The target is a TonB-dependent receptor from Alphaproteobacteria, possibly just one domain of it: MRASSTDPLSQFTVDVVFFSGTEQFATETYQVSATTWYMAEQQALHMSVGSAYDNSRIPDLSRTANVRAA

The starting binder is a 119-residue nanobody: EVQLVESGGGLVQAGGSLRLSCAASGFTVSSYSMGWYRQAPGKQRVVVASIFTNGNTFYPDSVKGRFTISRDNAKNTVYLQMNSLKPEDTAVYYCAKVDTSGGFRVTHWGQGTQVTVSS

The predicted pose of the binder on its target:
């Protein structure tokens, strides 16, 4: 879904869950203004690159995002 | 072998503009989410622009309206147009390739290009 700059913004609480391989090791929560839940998740994922949990010493680092149910 | 090579950084006065380029090889830029990130001295690396595979973009409030990410698929290059630059934009700017096929992963970073904004 493509968001446009004229669409109204909503506030989302987004949990970003960090993995080393298949092992969940951390969660960070973001408050994000976005037009859709999908855009909120994508924004939170890109913001999470600045997290202390985004650490080059963690093997096979990945993450996923989930918008909390309202 | 994936490579990302940034260029276009330099010294610029506040209010000025720069265009950063990220020349990619070993993959097609339109097939991945791509991002520009910056790291100021003593700070963590933070996103300043993202372009998703569907062409949608994201900018944090600190740069929204001043920075524009774009891609040129024929040249396999991602750009960051930076306007109305401020001293607080001083940082090393990095291009990043993101793979989303098994969770969000930054798979590759460029070497970085220094941007210095003087008052």
């Amino acid at each position: 879904m493509r968001a446009s700059s004229t669409d109204p913004l909503s506030q989302f609480t987004v949990d970003v869950v960090f993995f080393s391989g298949t092992e969940q090791f951390a969660t960070e929560t973001y408050q994000v203004s976005a037009t859709t839940w999908y855009m909120a998740e994508q924004q939170a994922l890109h913001m999470s690159v600045g997290s202390a949990y985004d650490n080059s010493r963690i093997p096979d680092l990945s993450r996923t995002a989930n918008v909390r149910a309202a | 072998e994936v490579q990302l090579v940034e260029s276009g950084g330099g010294l610029v006065q506040a209010g000025g503009s720069l265009r950063l380029s990220c020349a990619a090889s070993g993959f097609t830029v339109s097939s991945y989410s791509m991002g520009w990130y910056r790291q100021a001295p003593g700070k963590q690396r933070v996103v300043v622009a993202s372009i998703f595979t569907n062409g949608n973009t994201f900018y944090p409030d600190s740069v929204k309206g001043r920075f524009t990410i774009s891609r040129d698929n024929a040249k396999n290059t991602v750009y960051l147009q930076m306007n109305s630059l401020k001293p607080e934009d001083t940082a090393v700017y990095y291009c990043a390739k993101v793979d989303t096929s098994g969770g969000f992963r930054v798979t590759h970073w460029g070497q970085g290009t220094q941007v210095t904004v003087s008052s």

The site has two parts. A helical stretch of the target presents Y38, M39, Q42, Q43, L45, H46, M47, V49 and G50, while loop residue D60 leads into a strand running from L61 to T64. Numbering is sequential along each chain, with no antibody scheme applied.

All structures and outcomes here are computed, not measured, and real binding may differ. Each trial makes substitutions in the current lead, the best binder so far. At first that is the starting nanobody, which cannot be placed on the target with confidence.

Does N56E+F104S weaken the interaction between binder and target?

Result: No, the predicted interaction is essentially unaffected. In CDR2, E56 rests against target A3 and M39 and hydrogen-bonds to target T35. In CDR3, S104 meets target L45 and forms a backbone hydrogen bond with target R63. These contacts bring no clear advantage, so the starting design remains the current lead.

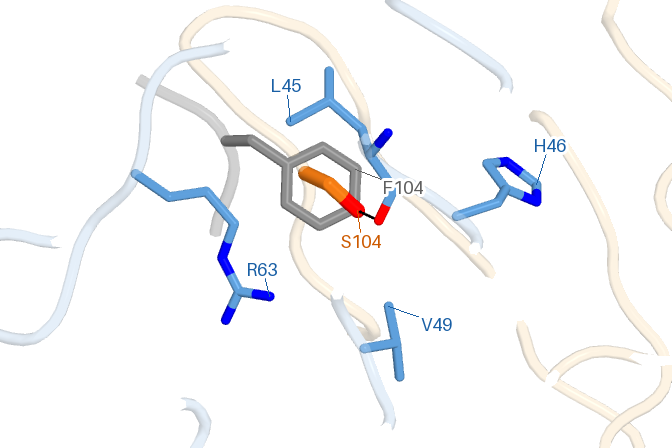
F104S beside target L45, H46, V49 and R63, with the old side chain gray, the new one orange and target residues blue. Throughout, dashed lines are the polar contacts of just the one model drawn; only those that persist from model to model count as bonds in the text.

Does F104Q+R105H improve recognition of the target?

Result: No, predicted recognition is about the same. In this version of CDR3, Q104 only grazes target L61 and S62, while H105 lies against target R63. Neither substitution is carried forward.

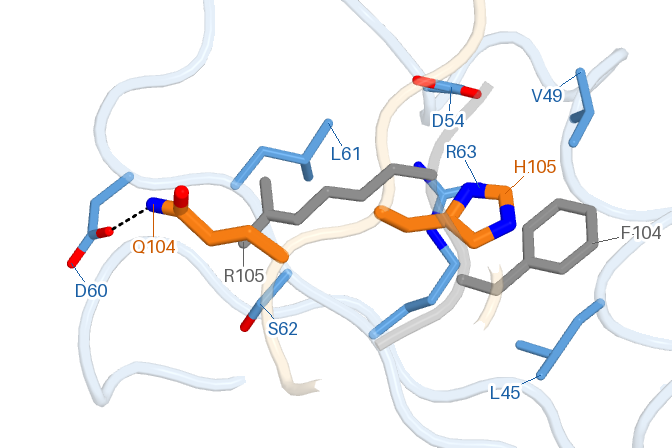
F104Q+R105H near target D60, L61, S62 and R63, with the old binder overlaid on the new pose.

Does the M34N variant bind more tightly than the current lead?

Result: Yes, it is predicted to bind more tightly, and it becomes the current lead. The nanobody now has a defined pose, although N34 in CDR1 hardly reaches target H46. So faint a contact does not explain the gain; the smaller, polar residue may act indirectly, through the shape of the loop.

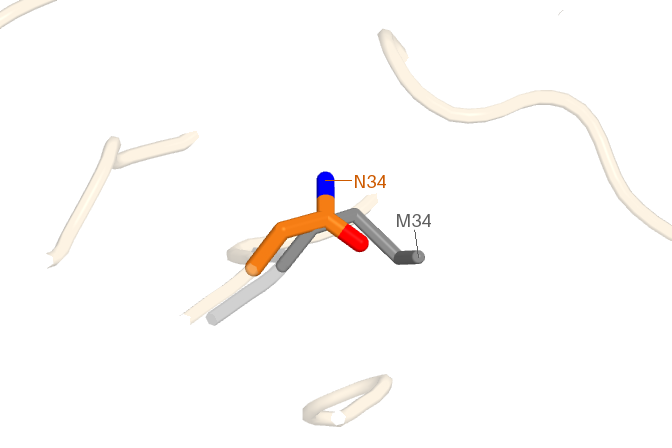
M34N, with no target residue close enough to be drawn.

What is the call on S33T+G102R: keep, cut or indifferent?

Result: Cut; predicted binding worsens. In the current lead, S33 of CDR1 hydrogen-bonds to target H46, and G102 of CDR3 brushes target S62. With both enlarged, the pose becomes uncertain. Threonine's extra methyl group could disturb the hydrogen bond, or losing glycine could restrict CDR3, but the pair cannot tell us which.

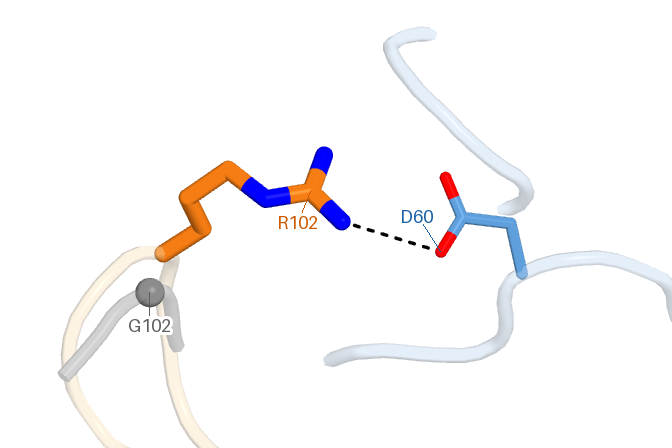
G102R with target D60.

How does the F58S+V106L variant bind compared with the current lead?

Result: It is expected to bind more weakly and is dropped. Beforehand, F58 in CDR2 covers target Q43 and M47, while V106 in CDR3 just reaches target V49. Afterward, no reliable pose emerges. Removing an aromatic ring from the helix surface is a plausible cause, though V106L may contribute.

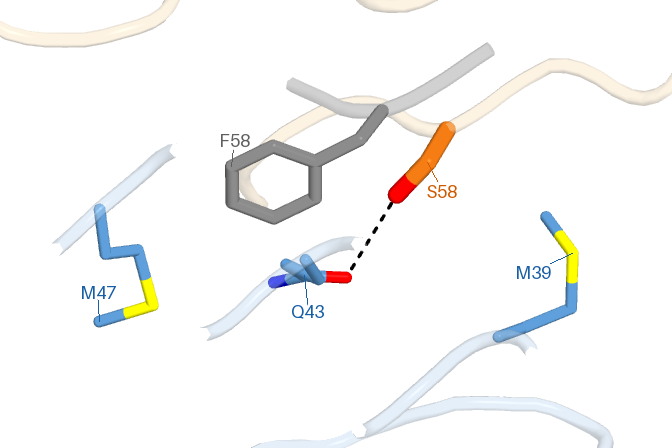
F58S with target M39, Q43 and M47.

Does F58Y weaken the interaction?

Result: No, the modelled interaction tightens, and F58Y joins the current lead. Y58 stays against target Q43 but gives up target M47, and binder N54 gains a contact with target Y38. Unlike serine, tyrosine preserves the ring, and its hydroxyl may suit the polar surroundings of a glutamine.

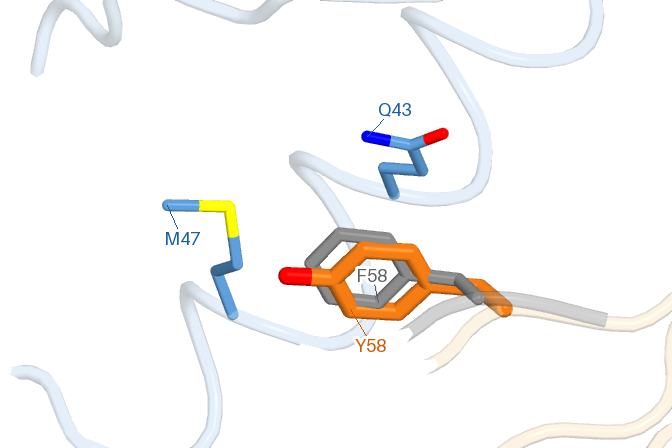
F58Y with target Q43 and M47.

Does T57K+F104W confer better recognition of the target?

Result: Yes, predicted recognition improves, and both substitutions are kept. Position 57 in CDR2 only skims target M39, before and after. W104 retains the phenylalanine's contacts with target L45, H46, V49 and R63, including a backbone-to-backbone hydrogen bond with R63. Its larger ring may fill the space between helix and strand better, though this trial alone cannot assign the credit.

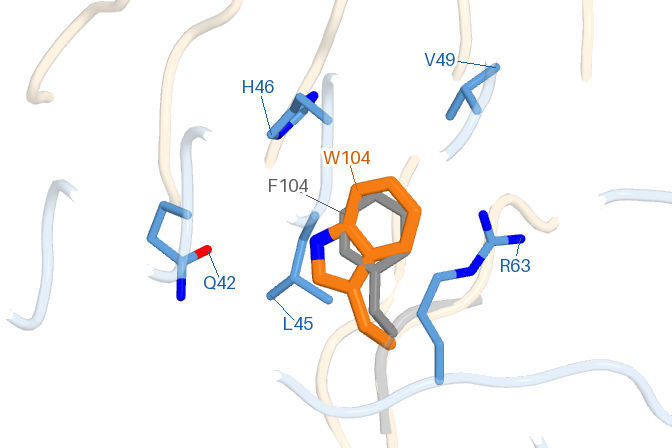
F104W among target Q42, L45, H46, V49 and R63.

Does the R105S variant hold the target more tightly than the current lead does?

Result: No, less tightly in the prediction, so R105 stays. This CDR3 arginine forms a salt bridge with target D60, hydrogen-bonds to the backbone of target L61 and leans on target S62. Serine keeps only the S62 contact, which suggests that the arginine's reach and positive charge matter here.

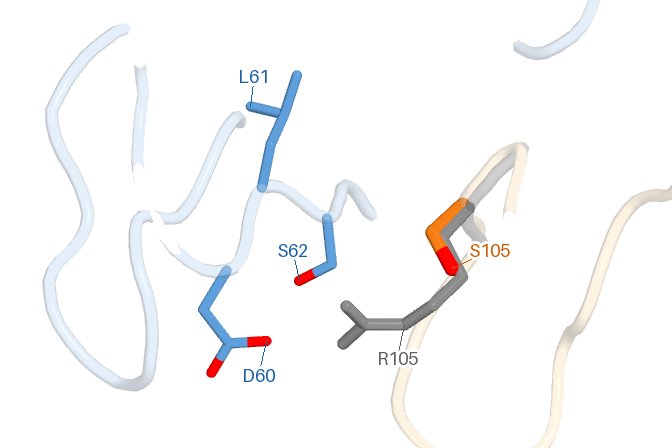
R105S with target D60, L61 and S62.

Keep, cut or indifferent: where does V98I+G102K fall?

Result: Keep; computed binding improves, making this the current lead. In CDR3, I98 touches target H46 as lightly as valine does, and K102 grazes target S62 where glycine has no consistent contact. Elsewhere, binder framework residue R45 now settles against target V49. A small shift in how the nanobody sits may explain the gain, which cannot be credited to either substitution alone.

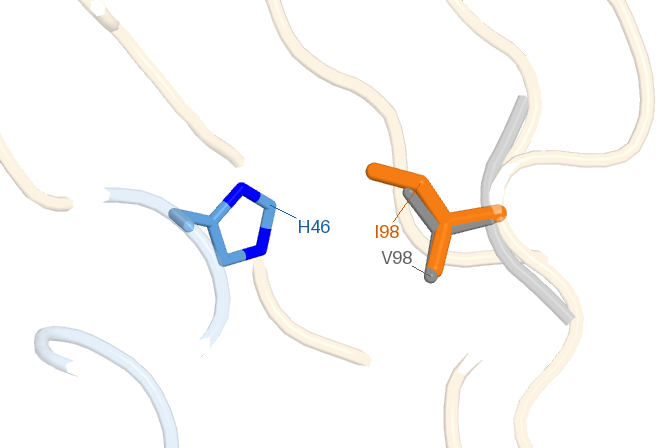
V98I with target H46.

How does N54H+I98Y compare with the current lead?

Result: It is predicted to bind far more weakly and is discarded. Position 54 in CDR2 trades its packing against target Y38 for a glancing contact with target M39. Y98 presses on target H46, and binder Y37 loses its hydrogen bond to that histidine. Binder R45 also leaves target V49, although binder Y58 gains target M47. The bulky Y98 may be crowding the histidine's other partners, but N54H could share the blame.

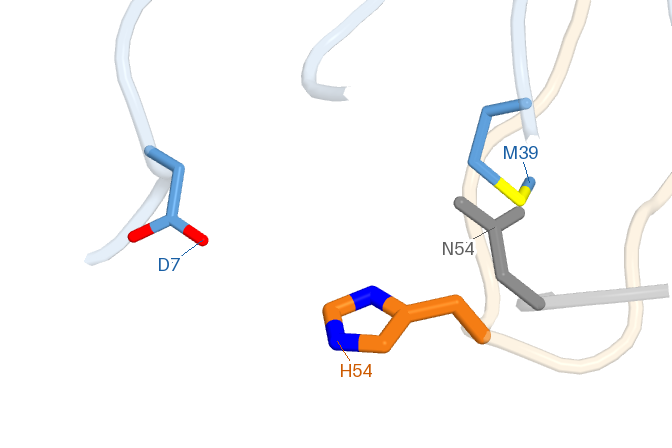
N54H near target D7 and M39, with the old binder overlaid on the new pose.

Does I98Q weaken the interaction with the target?

Result: Yes, it greatly weakens the predicted interaction, so I98 stays. Glutamine makes fuller contact with target H46 than isoleucine does, yet binder R45 loses target V49 and binder N54 loses target Y38. Position 98 seems to need a compact, nonpolar side chain that leaves the histidine room. More contact at one residue can come at a cost across the interface.

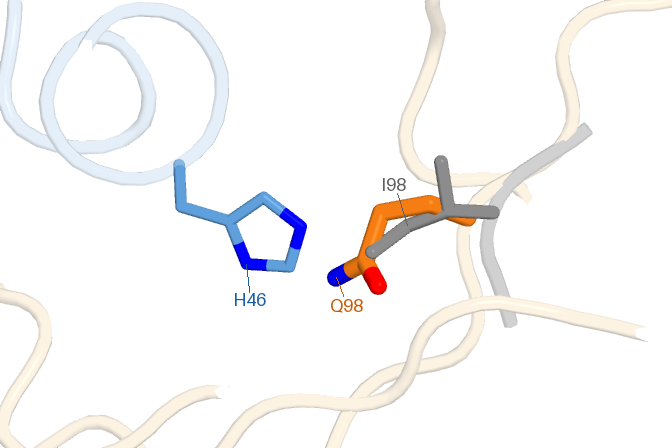
I98Q with target H46.

Does F52L improve recognition of the target?

Result: No, modelled recognition worsens sharply, and F52 is retained. Its ring in CDR2 spans target M39, Q42, Q43 and H46, whereas leucine meets target Y38 and Q42. Binder S33 also loses its hydrogen bond to target H46, and binder R45 and V47 come away from target V49 and M47, respectively. Hydrophobicity alone appears insufficient: the broad, flat ring probably helps seat the whole helix.

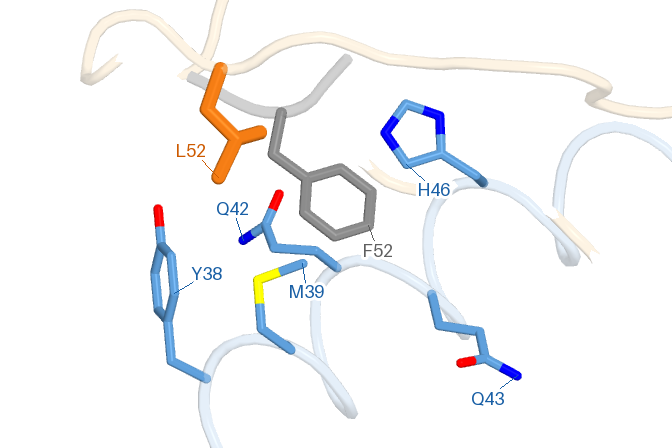
F52L with target Y38, M39, Q42, Q43 and H46.

Does the W104F variant bind more tightly than the current lead?

Result: No, it is expected to bind less tightly, so tryptophan stays. Phenylalanine still reaches target L45, H46, V49 and R63 and keeps the backbone hydrogen bond, but binder R45 slips off target V49. Because K57 remains in place, this reversal isolates a benefit of W104, plausibly from its larger surface.

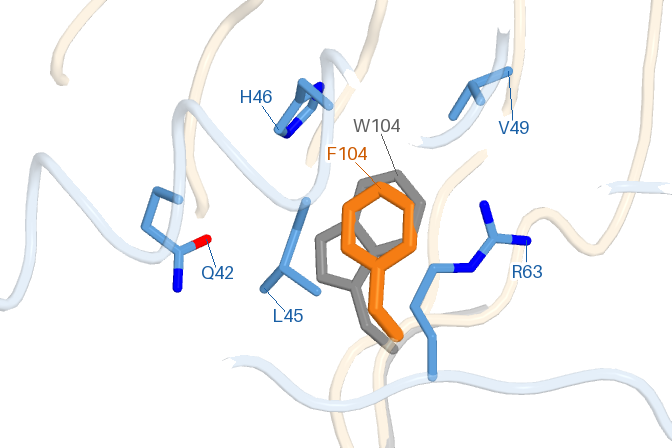
W104F among target Q42, L45, H46, V49 and R63.

What is the verdict on S33Q: keep, cut or indifferent?

Result: Cut; predicted binding worsens. Glutamine preserves serine's hydrogen bond to target H46 and adds one to target Q42. However, binder R45, F52 and N54 lose their respective contacts with target V49, Q43 and Y38. The longer side chain may prop the surfaces apart, costing more than the new bond returns.

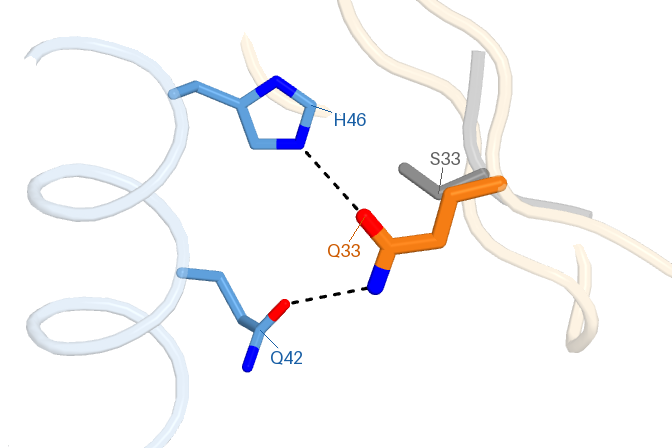
S33Q with target Q42 and H46.

How does the F52V+N56L variant bind relative to the current lead?

Result: It binds far more weakly in the prediction and is set aside. Of the phenylalanine's partners, V52 keeps only target Q42, while L56 adds target Y38 to the asparagine's contact with target M39. Binder S33, R45 and V47 lose the same contacts as with F52L. That resemblance points to the missing ring, though N56L is not tested alone.

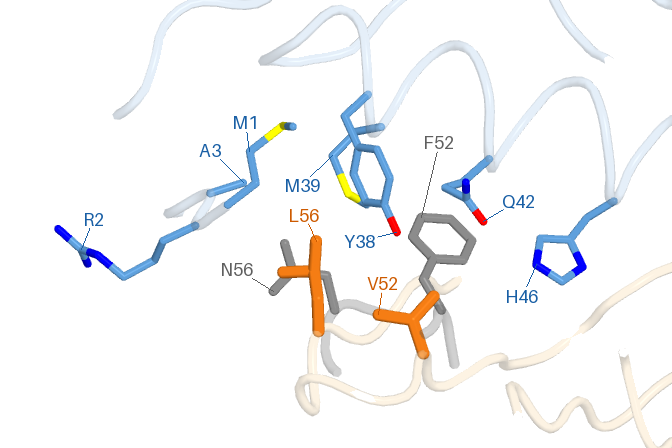
F52V+N56L with target residues including Y38, M39, Q42 and H46.

Does T53S+G103P weaken the interaction?

Result: Yes, the computed interaction weakens, and neither substitution is kept. Position 53 in CDR2 stays at the fringe of target Y38. In CDR3, P103 rests on target S62, replacing glycine's light touch on target R63 and T64, and binder R45 loses target V49. Proline may constrain the backbone next to W104 unfavorably, but an effect of T53S cannot be excluded.

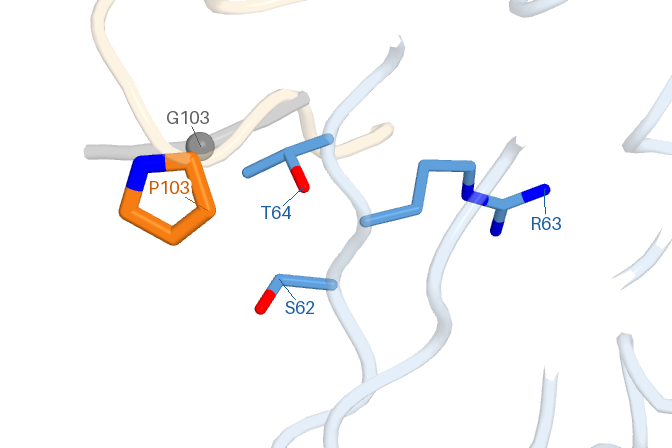
G103P with target S62, R63 and T64.

Does S33N+I98N confer better recognition?

Result: No, predicted recognition is far worse, and the current lead stands. Both original residues face target H46, S33 through a hydrogen bond and I98 through a slight contact. With asparagine at both positions, the binder has no dependable pose. This fits the setbacks seen with glutamine at each position, though the two effects cannot be separated here.

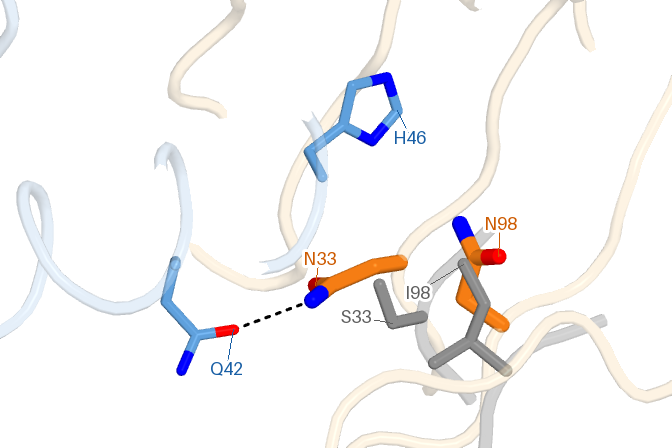
S33N+I98N with target Q42 and H46.

Does the S33R variant bind the target more tightly than the current lead does?

Result: No, it is predicted to bind much less tightly, so serine stays. Arginine hydrogen-bonds to target Y38 and Q42 instead of H46. Binder V47, S50 and F52 lose their packing against target M47, H46 and Q43, respectively. As with glutamine, a long side chain seems to find new partners at the expense of the surrounding fit.

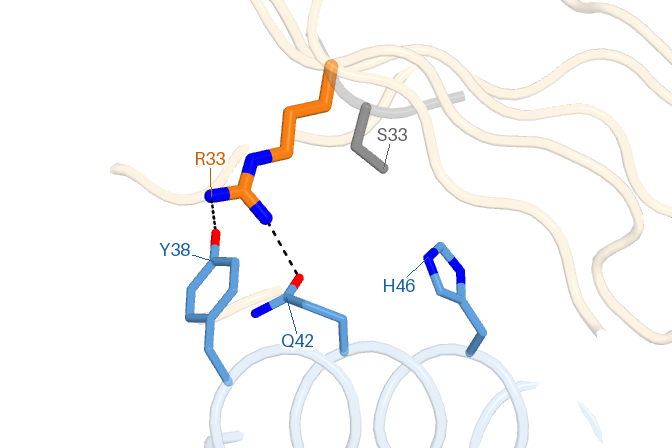
S33R with target Y38, Q42 and H46.

The best design overall carries M34N+T57K+F58Y+V98I+G102K+F104W. It has a confidently modelled interface and is predicted to bind far better than the starting nanobody.

Its sequence is: EVQLVESGGGLVQAGGSLRLSCAASGFTVSSYSNGWYRQAPGKQRVVVASIFTNGNKYYPDSVKGRFTISRDNAKNTVYLQMNSLKPEDTAVYYCAKIDTSKGWRVTHWGQGTQVTVSS

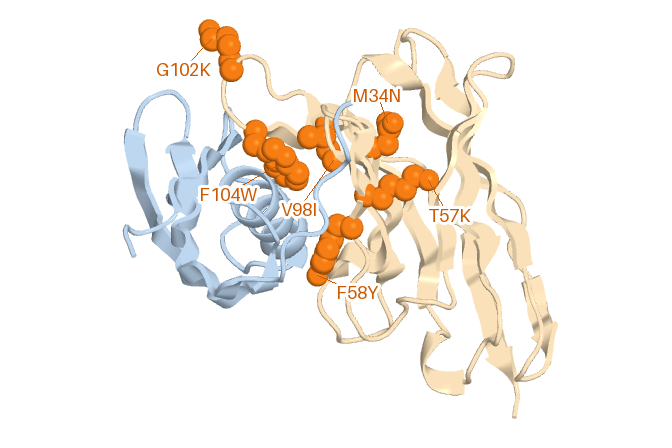
The final complex, with the target pale blue, the binder pale orange and side chains that differ from the start shown as orange spheres.

So what does this target want from a binder? Along its helix, the predictions favor aromatic side chains: binder F52 across target M39, Q42, Q43 and H46, and binder Y58 against target Q43. Binder N54 and N56 flank these, meeting target Y38 and M39. Between helix and strand, the favored residue is W104, with its backbone bonded to target R63. Beside it, the long, positive R105 pairs with target D60.

Around target H46, the predictions favor compact residues: a small hydrogen-bonding serine at binder position 33, S50 nearby and a nonpolar isoleucine at 98. N34 helps too, probably indirectly. The binder's framework completes the interface, with Y37 hydrogen-bonding to target H46, V47 against target H46 and M47, and Y37, R45 and W109 gathered on target V49. Binder R45 also pairs its backbone with target G50.

The same predictions argue against aliphatic replacements for F52, longer side chains at 33, bulky or polar ones at 98, and shrinking W104 or R105. Serine at 58 and proline at 103 are also suspect, though each is tested only in a pair. Above all, they favor preserving the fit across the whole site over adding a contact at any one position.